# Mutational analysis of a nanobody against a Thermoproteus protein

Target, the Nitrosopumilus output domain-containing protein from Thermoproteus: MMAVAKTHIGEVKMSRGKLLEFYSSLENSYRTVLDVRLARTYGKRFEEIVLEAPDNIYEALSRALGRHNADVFMIMYARWLQRKAVS

Starting nanobody (VHH): EVQLLESGGGEVQPGGSLRLSCAASGFTLSRYFISWYRQAPGKQREWVSIIDPLGSTYYAESVKGRFTISRDNAKNTLYLQMSSLRAEDTAVYYCARTDILTGGGKMFLVYYWGQGTLVTVKP

Computed backbone of the complex, before any changes:
């Protein structure tokens, strides 16, 4: 039984408004810890980074959380975007 | 060649349980983000659950406490244990590998989709 996966490629758009909306939907304690880490490792909080240069958010998260957890964040954001586009 | 084959779907009564499997070949499943999605008739595909390479698991709110994602690295197989099934869980369930690609200041996701397995929760 052949089960070759179907491939789909989609850009993750780093929209300021959507990134901020997603961030605000996360648990408050998580946001607080993340902003502390971002301030310490990147010099700015999540909102500041997104408003000034949203394309830098992945690098900033990588510094604050490590590559693995930054990847988790971005995949969850991309999934959330997909849901919002439907609604 | 990336291959994903879902199985284990079928009919079940409300409150029942099913375990879905996704046999992977052409790659080592534990090195990637692997997820379950589902698509009900007439609706868009929605995310259900994901397991990361380190084994951490995440769930959509609608399935938390009822569904468990897991993997068996020796069998290169992903599982979704579903319990307390409800009519709204009726859907075709897909497993997917998701890669992150970056370049030129942009980010892309590459999804590799299986063909799906149907779960029907009957009244």
């Amino acid at each position: 039984m052949m089960a070759v996966a179907k491939t789909h490629i989609g850009e993750v758009k780093m929209s300021r408004g959507k990134l901020l909306e997603f961030y605000s939907s996360l648990e408050n304690s998580y946001r607080t810890v993340l902003d502390v880490r971002l301030a310490r490792t990147y010099g700015k909080r999540f909102e500041e980074i997104v408003l000034e240069a949203p394309d830098n958010i992945y690098e900033a998260l990588s510094r604050a959380l490590g590559r693995h957890n930054a990847d988790v964040f971005m995949i969850m954001y991309a999934r959330w975007l997909q849901r919002k586009a439907v609604s | 060649e990336v291959q994903l084959l879902e199985s284990g779907g079928g009919e079940v009564q409300p409150g029942g349980s099913l375990r879905l499997s996704c046999a992977a070949s052409g790659f080592t499943l534990s090195r990637y983000f692997i997820s379950w999605y589902r698509q009900a008739p007439g609706k868009q595909r929605e995310w259900v659950s994901i397991i990361d390479p380190l084994g951490s698991t995440y769930y959509a709110e609608s399935v938390k406490g009822r569904f468990t994602i897991s993997r068996d690295n020796a069998k290169n197989t992903l599982y979704l244990q579903m319990s307390s099934l409800r009519a709204e869980d009726t859907a075709v369930y897909y497993c997917a590998r998701t890669d992150i690609l970056t370049g030129g200041g942009k980010m892309f996701l590459v999804y590799y989709w299986g063909q799906g397995t149907l779960v029907t929760v009957k009244p």

The site has two parts. Along an extended target segment, A3 to V12, the nanobody's N terminus and residues 107 to 113 form backbone hydrogen bonds. On the neighboring target helices, CDR1, CDR2, part of CDR3 and the framework cover a surface that includes Y58, H68, D71, V72 and I75.

All structures and binding effects described here are computed, and none has been measured. Numbering is sequential along each chain and follows no antibody scheme. Mutations are always in the binder, and each step is compared with the parent sequence, the best design up to that point.

## The CDR1 contact and the target strand

Step 1 combines F33V in CDR1 with V110S in CDR3. F33 rests against target D71, V72 and I75, and V110 against target I9. Predicted affinity decreases, and the variant cannot be placed reliably on the target. Both mutations remove nonpolar surface, a plausible cause, but their effects cannot be separated.

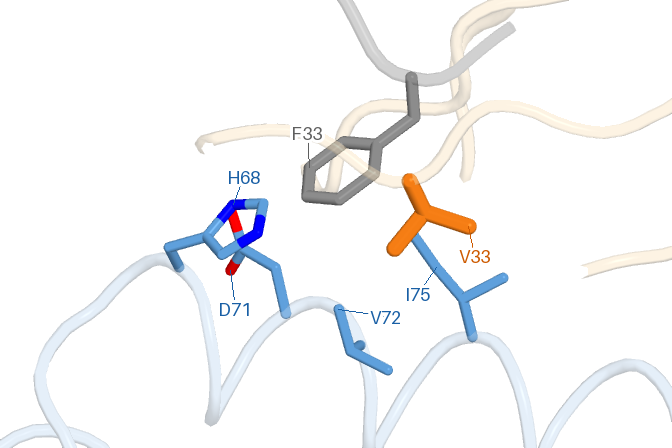
F33V is shown beside target H68, D71, V72 and I75, with the old side chain in gray, the new one in orange and target residues in blue. The close-ups each come from a single predicted structure, whose polar contacts are dashed; the discussion ignores those that don't recur across predictions.

Step 2 introduces Y111L at a CDR3 residue that lies against target H8 and shares a backbone hydrogen bond with it. The mutation is strongly disfavored by the calculation, and no dependable binding geometry emerges. Leucine could make the same backbone bond, so the loss probably reflects a role for the aromatic side chain.

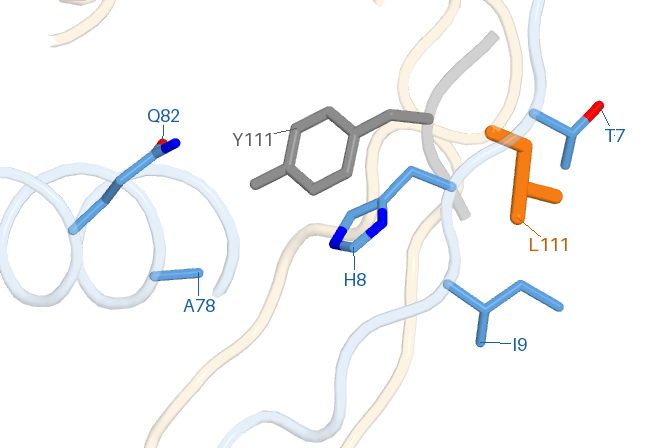
Y111L is superimposed on the parent pose, near target T7, H8, I9, A78 and Q82.

In step 3, F108Y adds a hydroxyl to a CDR3 ring that covers target I9, G10 and E11. Computed binding is essentially unchanged, and the parent sequence is kept. Tyrosine covers the same residues, suggesting that the ring is what matters here. Elsewhere, binder Y58 loses contact with target M76, and binder M107 with target M14.

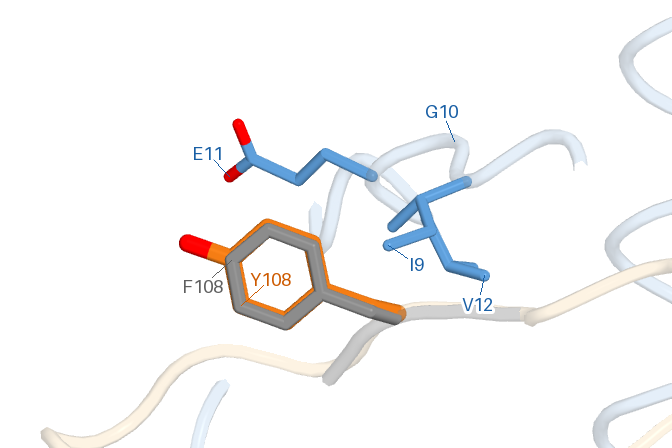
F108Y is shown with target I9, G10, E11 and V12.

## CDR2 and the middle of CDR3

Step 4 pairs L54R in CDR2 with G105K in CDR3. L54 contacts target H68, while G105 only grazes target D55. Predicted affinity increases, and both mutations enter the parent sequence. R54 stays against H68, and K105 now lies along D55 and hydrogen bonds to target N56. Long, positively charged side chains may suit these polar edges of the site, although neither mutation can be credited alone.

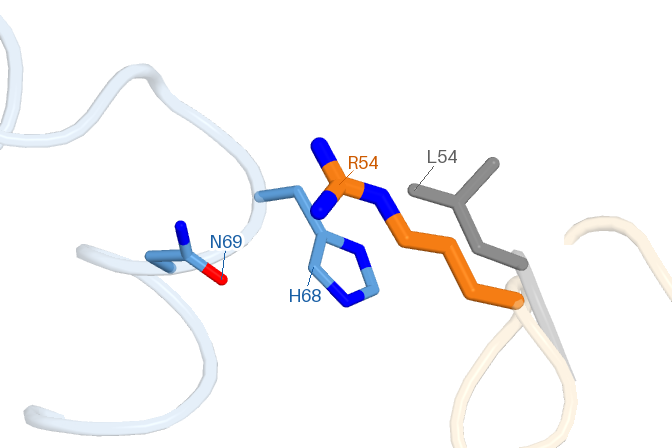
L54R is shown with target H68 and N69.

Step 5 tests M107Y. The methionine makes a backbone hydrogen bond with target V12 and nestles among target V12, M14, Y58 and M74. The change is predicted to impair binding. Tyrosine keeps the backbone bond and adds a hydrogen bond to the backbone of target D55, but no longer packs against V12. Hydrogen bonds from binder L4 to target A3 and from binder D52 to target H68 also disappear. A rigid ring probably fits this pocket less well than a flexible chain.

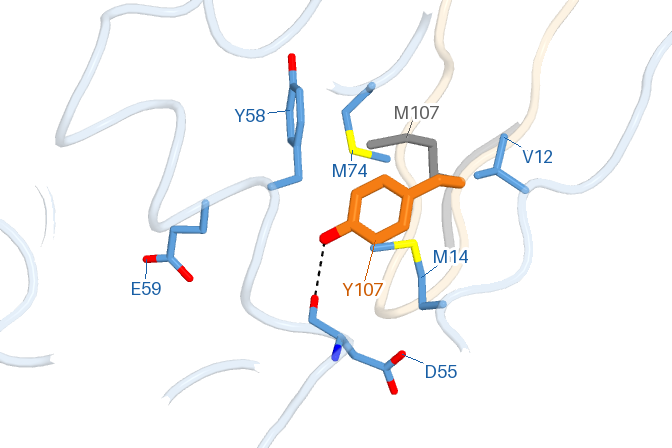
M107Y is shown among target V12, M14, D55, Y58 and M74.

Step 6 changes two neighbors, F108S and L109W. F108 covers target I9 to E11, while L109 pairs with the backbone of target G10 and touches target V12 and A78. Computed binding goes down sharply, leaving no well-defined complex. The loss of a ring at 108, crowding at 109, or both could disturb the strand pairing.

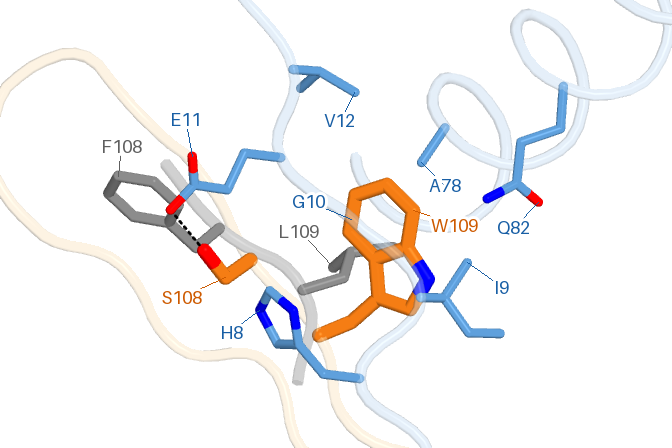
F108S and L109W are shown with target H8 to V12, A78 and Q82.

## The helical face around target H68 and I75

Step 7 places T98I near the base of CDR3, where the threonine has no persistent target contact in the current parent. The mutation is predicted to stabilize the complex and is carried forward. I98 meets target I75, as does binder I50. Replacing a hydroxyl with a larger nonpolar group likely extends the hydrophobic cluster around I75.

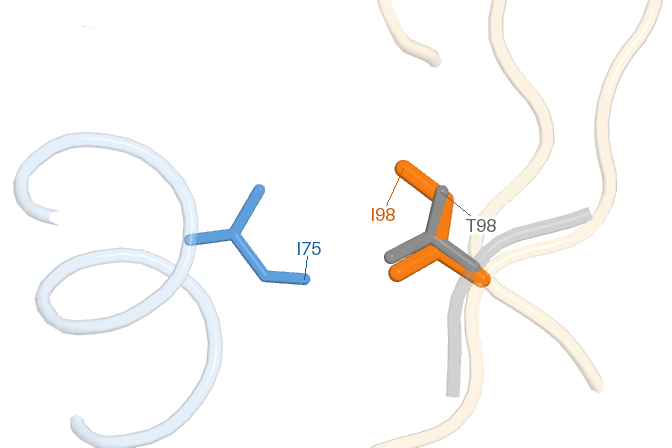
T98I is shown next to target I75.

Step 8 exchanges one basic residue for another with R54K. In this parent, the arginine lies against target H68 and hydrogen bonds to target H68 and N69. Predicted affinity decreases. Lysine still touches H68 but forms neither bond, and binder V2 loses its packing against target A5. Since the charge is conserved, the difference probably comes from the reach and multiple donors of the guanidinium group.

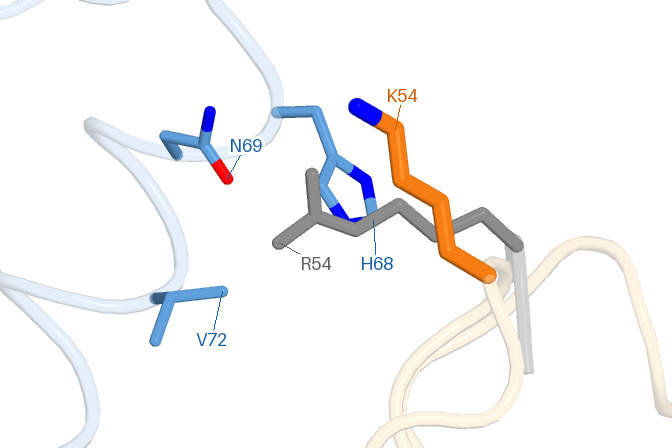
R54K is shown with target H68, N69 and V72.

In step 9, I100R replaces a CDR3 side chain seated on target D71 and I75. The calculation strongly disfavors it. Arginine gains a salt bridge to D71 and a hydrogen bond to target Y58, but it leaves I75 and approaches the positive charge of target R67. Binder T102 also loses contact with target Y58. Repulsion and lost nonpolar packing appear to outweigh the new polar bonds.

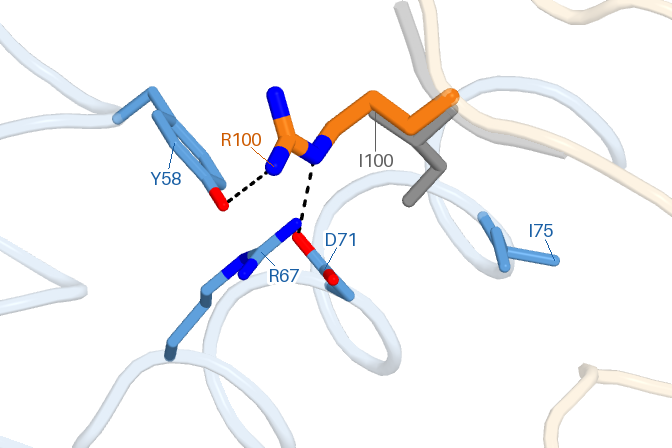
I100R is shown with target Y58, R67, D71 and I75.

## CDR3 along target T7 to I9

Step 10 makes Y112R, at a tyrosine that leans on target T7. Computed binding goes down. The arginine only brushes target A5, K6 and T7, suggesting that a flexible, charged chain does not replace the flat surface of the ring.

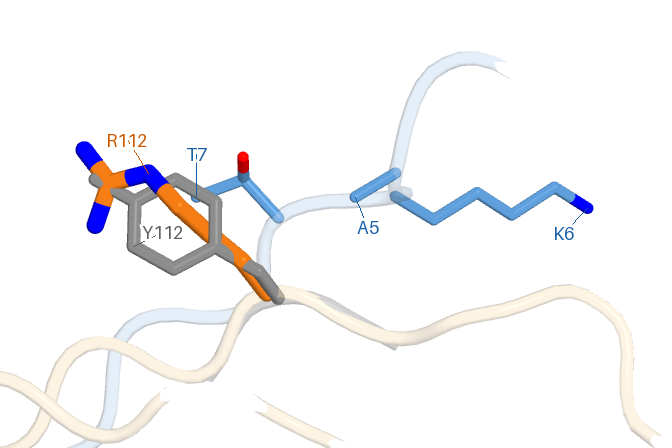
Y112R is shown with target A5, K6 and T7.

Step 11 combines V110L and Y111N. V110 sits against target I9, and Y111 pairs with the backbone of target H8. Together they are predicted to destabilize the complex greatly. Both local interactions survive, although packing is lost between binder E1, V2 and P53 and target V4, A5 and H68, respectively. The contacts at the mutated positions do not explain so large an effect.

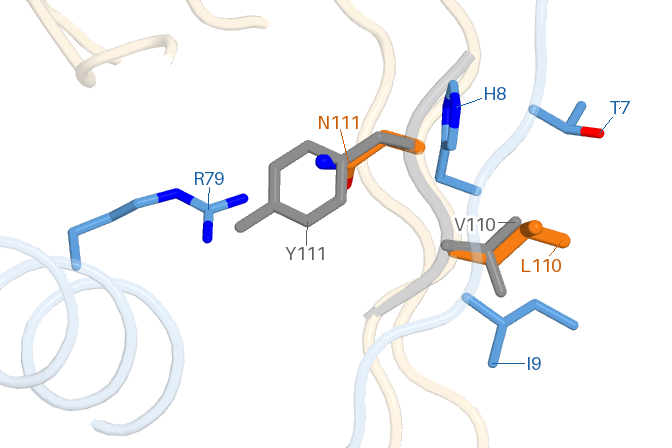
V110L and Y111N are shown with target T7, H8, I9 and R79.

## The helices around target E59 and D71

Step 12 introduces P53K in CDR2 and T102Y in CDR3. P53 contacts target H68, and T102 contacts target Y58. The pair is favored by the calculation and joins the parent sequence. Y102 spans target Y58 and E59 and hydrogen bonds to E59. K53 makes only glancing contact with target H68 and D71, while binder F33 now reaches H68. The larger footprint of tyrosine is a plausible explanation, but replacing the proline may also contribute.

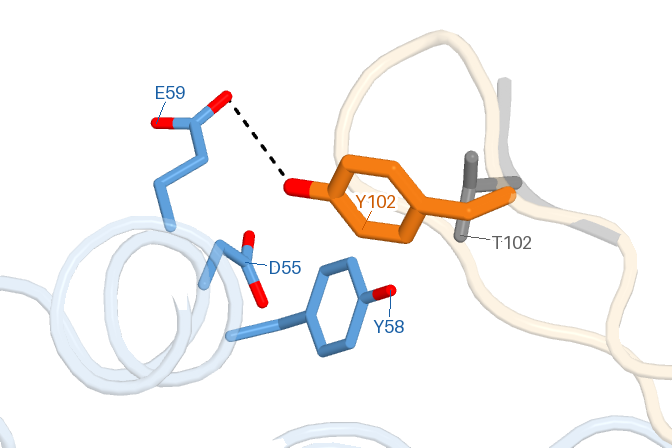
T102Y is shown with target D55, Y58 and E59.

Step 13 couples L29V, at a CDR1 position without lasting target contact, to I100T, at the residue resting on target D71 and I75. Predicted affinity stays about level, and neither mutation is retained. Threonine keeps both contacts and hydrogen bonds to D71. Binder I98 and L109 pick up contacts with I75 that this parent's model lacks, while binder Y111 loses a hydrogen bond to target Q82. These gains and losses may roughly cancel.

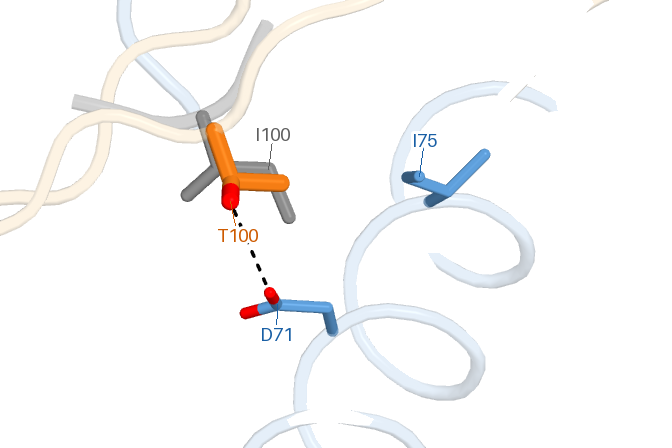
I100T is shown with target D71 and I75.

Step 14 repeats I100T, this time with V110I. The parent residues touch target D71 and I75, and target I9, respectively. Computed binding falls steeply, and the model gives no trustworthy arrangement of the two chains. Because I100T is tolerated alongside L29V, suspicion falls on the extra bulk at 110, although V110I is not tested alone.

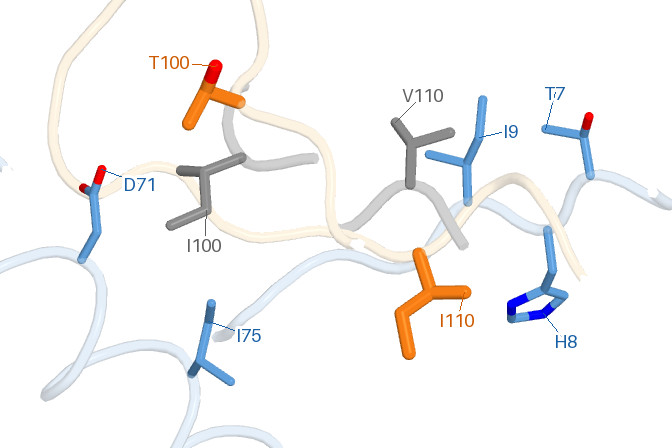
I100T and V110I are superimposed on the parent pose, with target T7, H8, I9, D71 and I75.

## Where strand and helices meet

Step 15 tests L109D. The leucine forms a backbone hydrogen bond with target G10 and lies against target V12. The mutation is predicted to impair binding severely, and no reliable complex is obtained. Placing a carboxylate in this nonpolar setting probably costs hydration without providing a compensating partner.

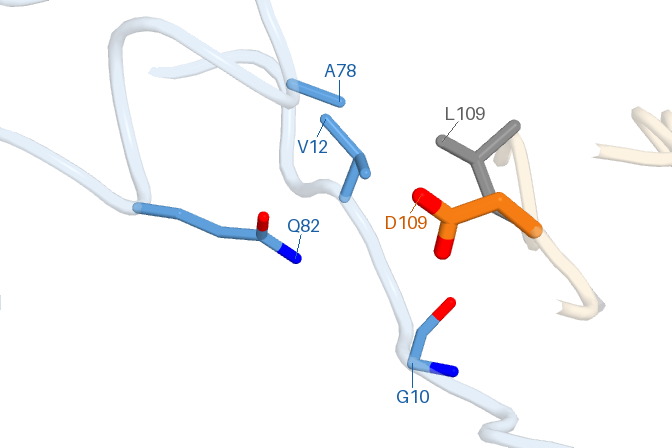
L109D is shown with target G10, V12, A78 and Q82.

Step 16 combines K53N and M107S. K53 skims target H68 and D71, whereas M107 fills the pocket formed by target V12, M14, Y58 and M74. Predicted affinity decreases greatly. N53 gains a hydrogen bond to H68, but S107 retains only its backbone bond to V12. Binder F33 also parts from target H68, and binder W47 and Y58 from target M76. The emptied pocket is the likeliest cause, though a contribution from K53N cannot be excluded.

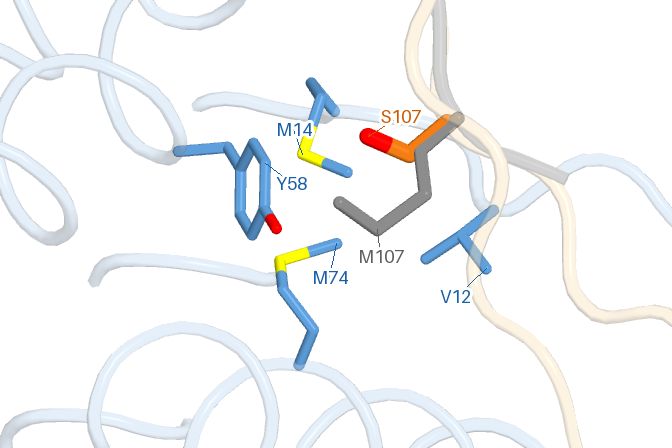
M107S is shown among target V12, M14, Y58 and M74.

Step 17 brings together F108T and Y111F. F108 covers target I9 to E11, and Y111 hydrogen bonds to target Q82 as well as to the backbone of target H8. The calculation disfavors the pair. T108 hardly reaches the strand, and F111 keeps only the backbone bond, while Q82 gains a hydrogen bond from the backbone of binder R45. Either the missing ring at 108 or the missing hydroxyl at 111 could be responsible.

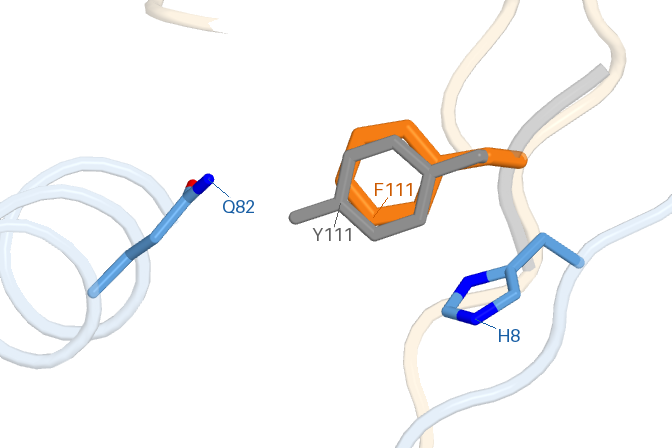
Y111F is shown with target H8 and Q82.

## CDR1 and CDR3 on the target helix

Step 18 applies F33Y and I100N. F33 lies across target H68, D71, V72 and I75, and I100 shares D71 and I75. A large destabilization of the complex is predicted. Both new residues hydrogen bond to D71, and Y33 also bonds to the H68 backbone while keeping its packing. N100 loses I75, although binder I98 and L109 gain contact with it, and binder Y102 no longer packs against target E59. The new bonds may fail to repay the cost of burying polar groups, but the two mutations are not separated.

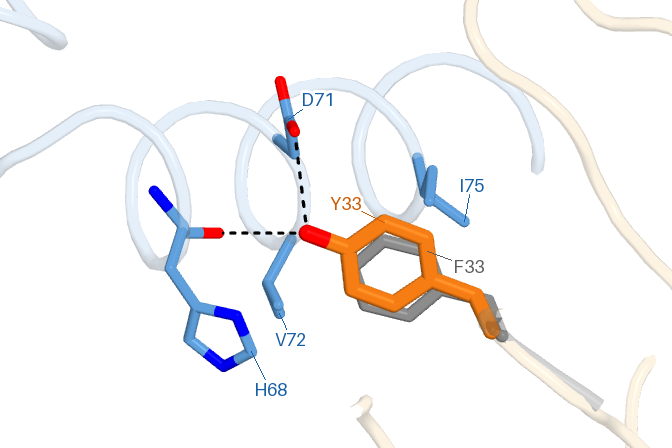
F33Y is shown with target H68, D71, V72 and I75.

## The complete interface

The best design overall carries L54R, G105K, T98I, P53K and T102Y: EVQLLESGGGEVQPGGSLRLSCAASGFTLSRYFISWYRQAPGKQREWVSIIDKRGSTYYAESVKGRFTISRDNAKNTLYLQMSSLRAEDTAVYYCARIDILYGGKKMFLVYYWGQGTLVTVKP

Its predicted binding is much better than that of the starting nanobody, and its interface is modelled with confidence.

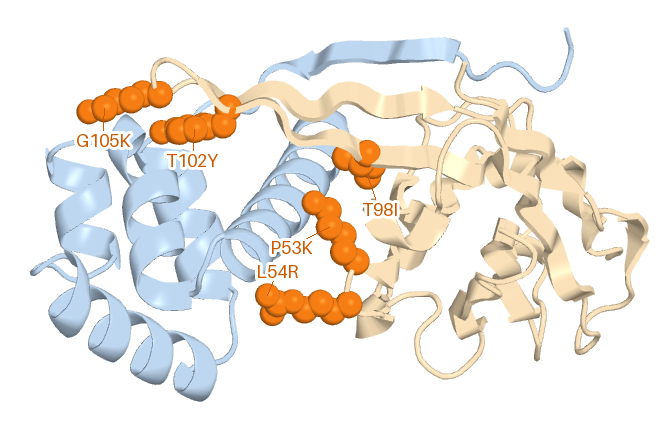
The whole final complex is shown with the target in pale blue, the binder in pale orange and the side chains that differ from the start as orange spheres.

Along the target strand, the predictions favor a binder that preserves backbone pairing through positions 107, 109, 111 and 113 and supports it with well-fitted side chains. They prefer flexible methionine in the pocket at 107, phenylalanine or tyrosine at 108, leucine at 109, and tyrosine at 111 and 112. Valine is the safest choice at 110, although its replacements all come with a second mutation.

On the helices, the calculations favor nonpolar binder residues F33, I98 and I100 around target I75, even though the I98 contact varies between models and is absent from the final one. At the polar edges they favor arginine at 54 beside target H68 and, as members of paired changes, lysine at 105 near target D55 and N56 and tyrosine at 102 near target E59.

The changes to avoid, by these predictions, are arginine at 100 or 112, aspartate at 109, a much smaller or more rigid residue at 107, and removal of the rings along the strand. Added hydrogen bonds accompany better computed binding at the edges of the site, but not where they come at the expense of existing nonpolar packing.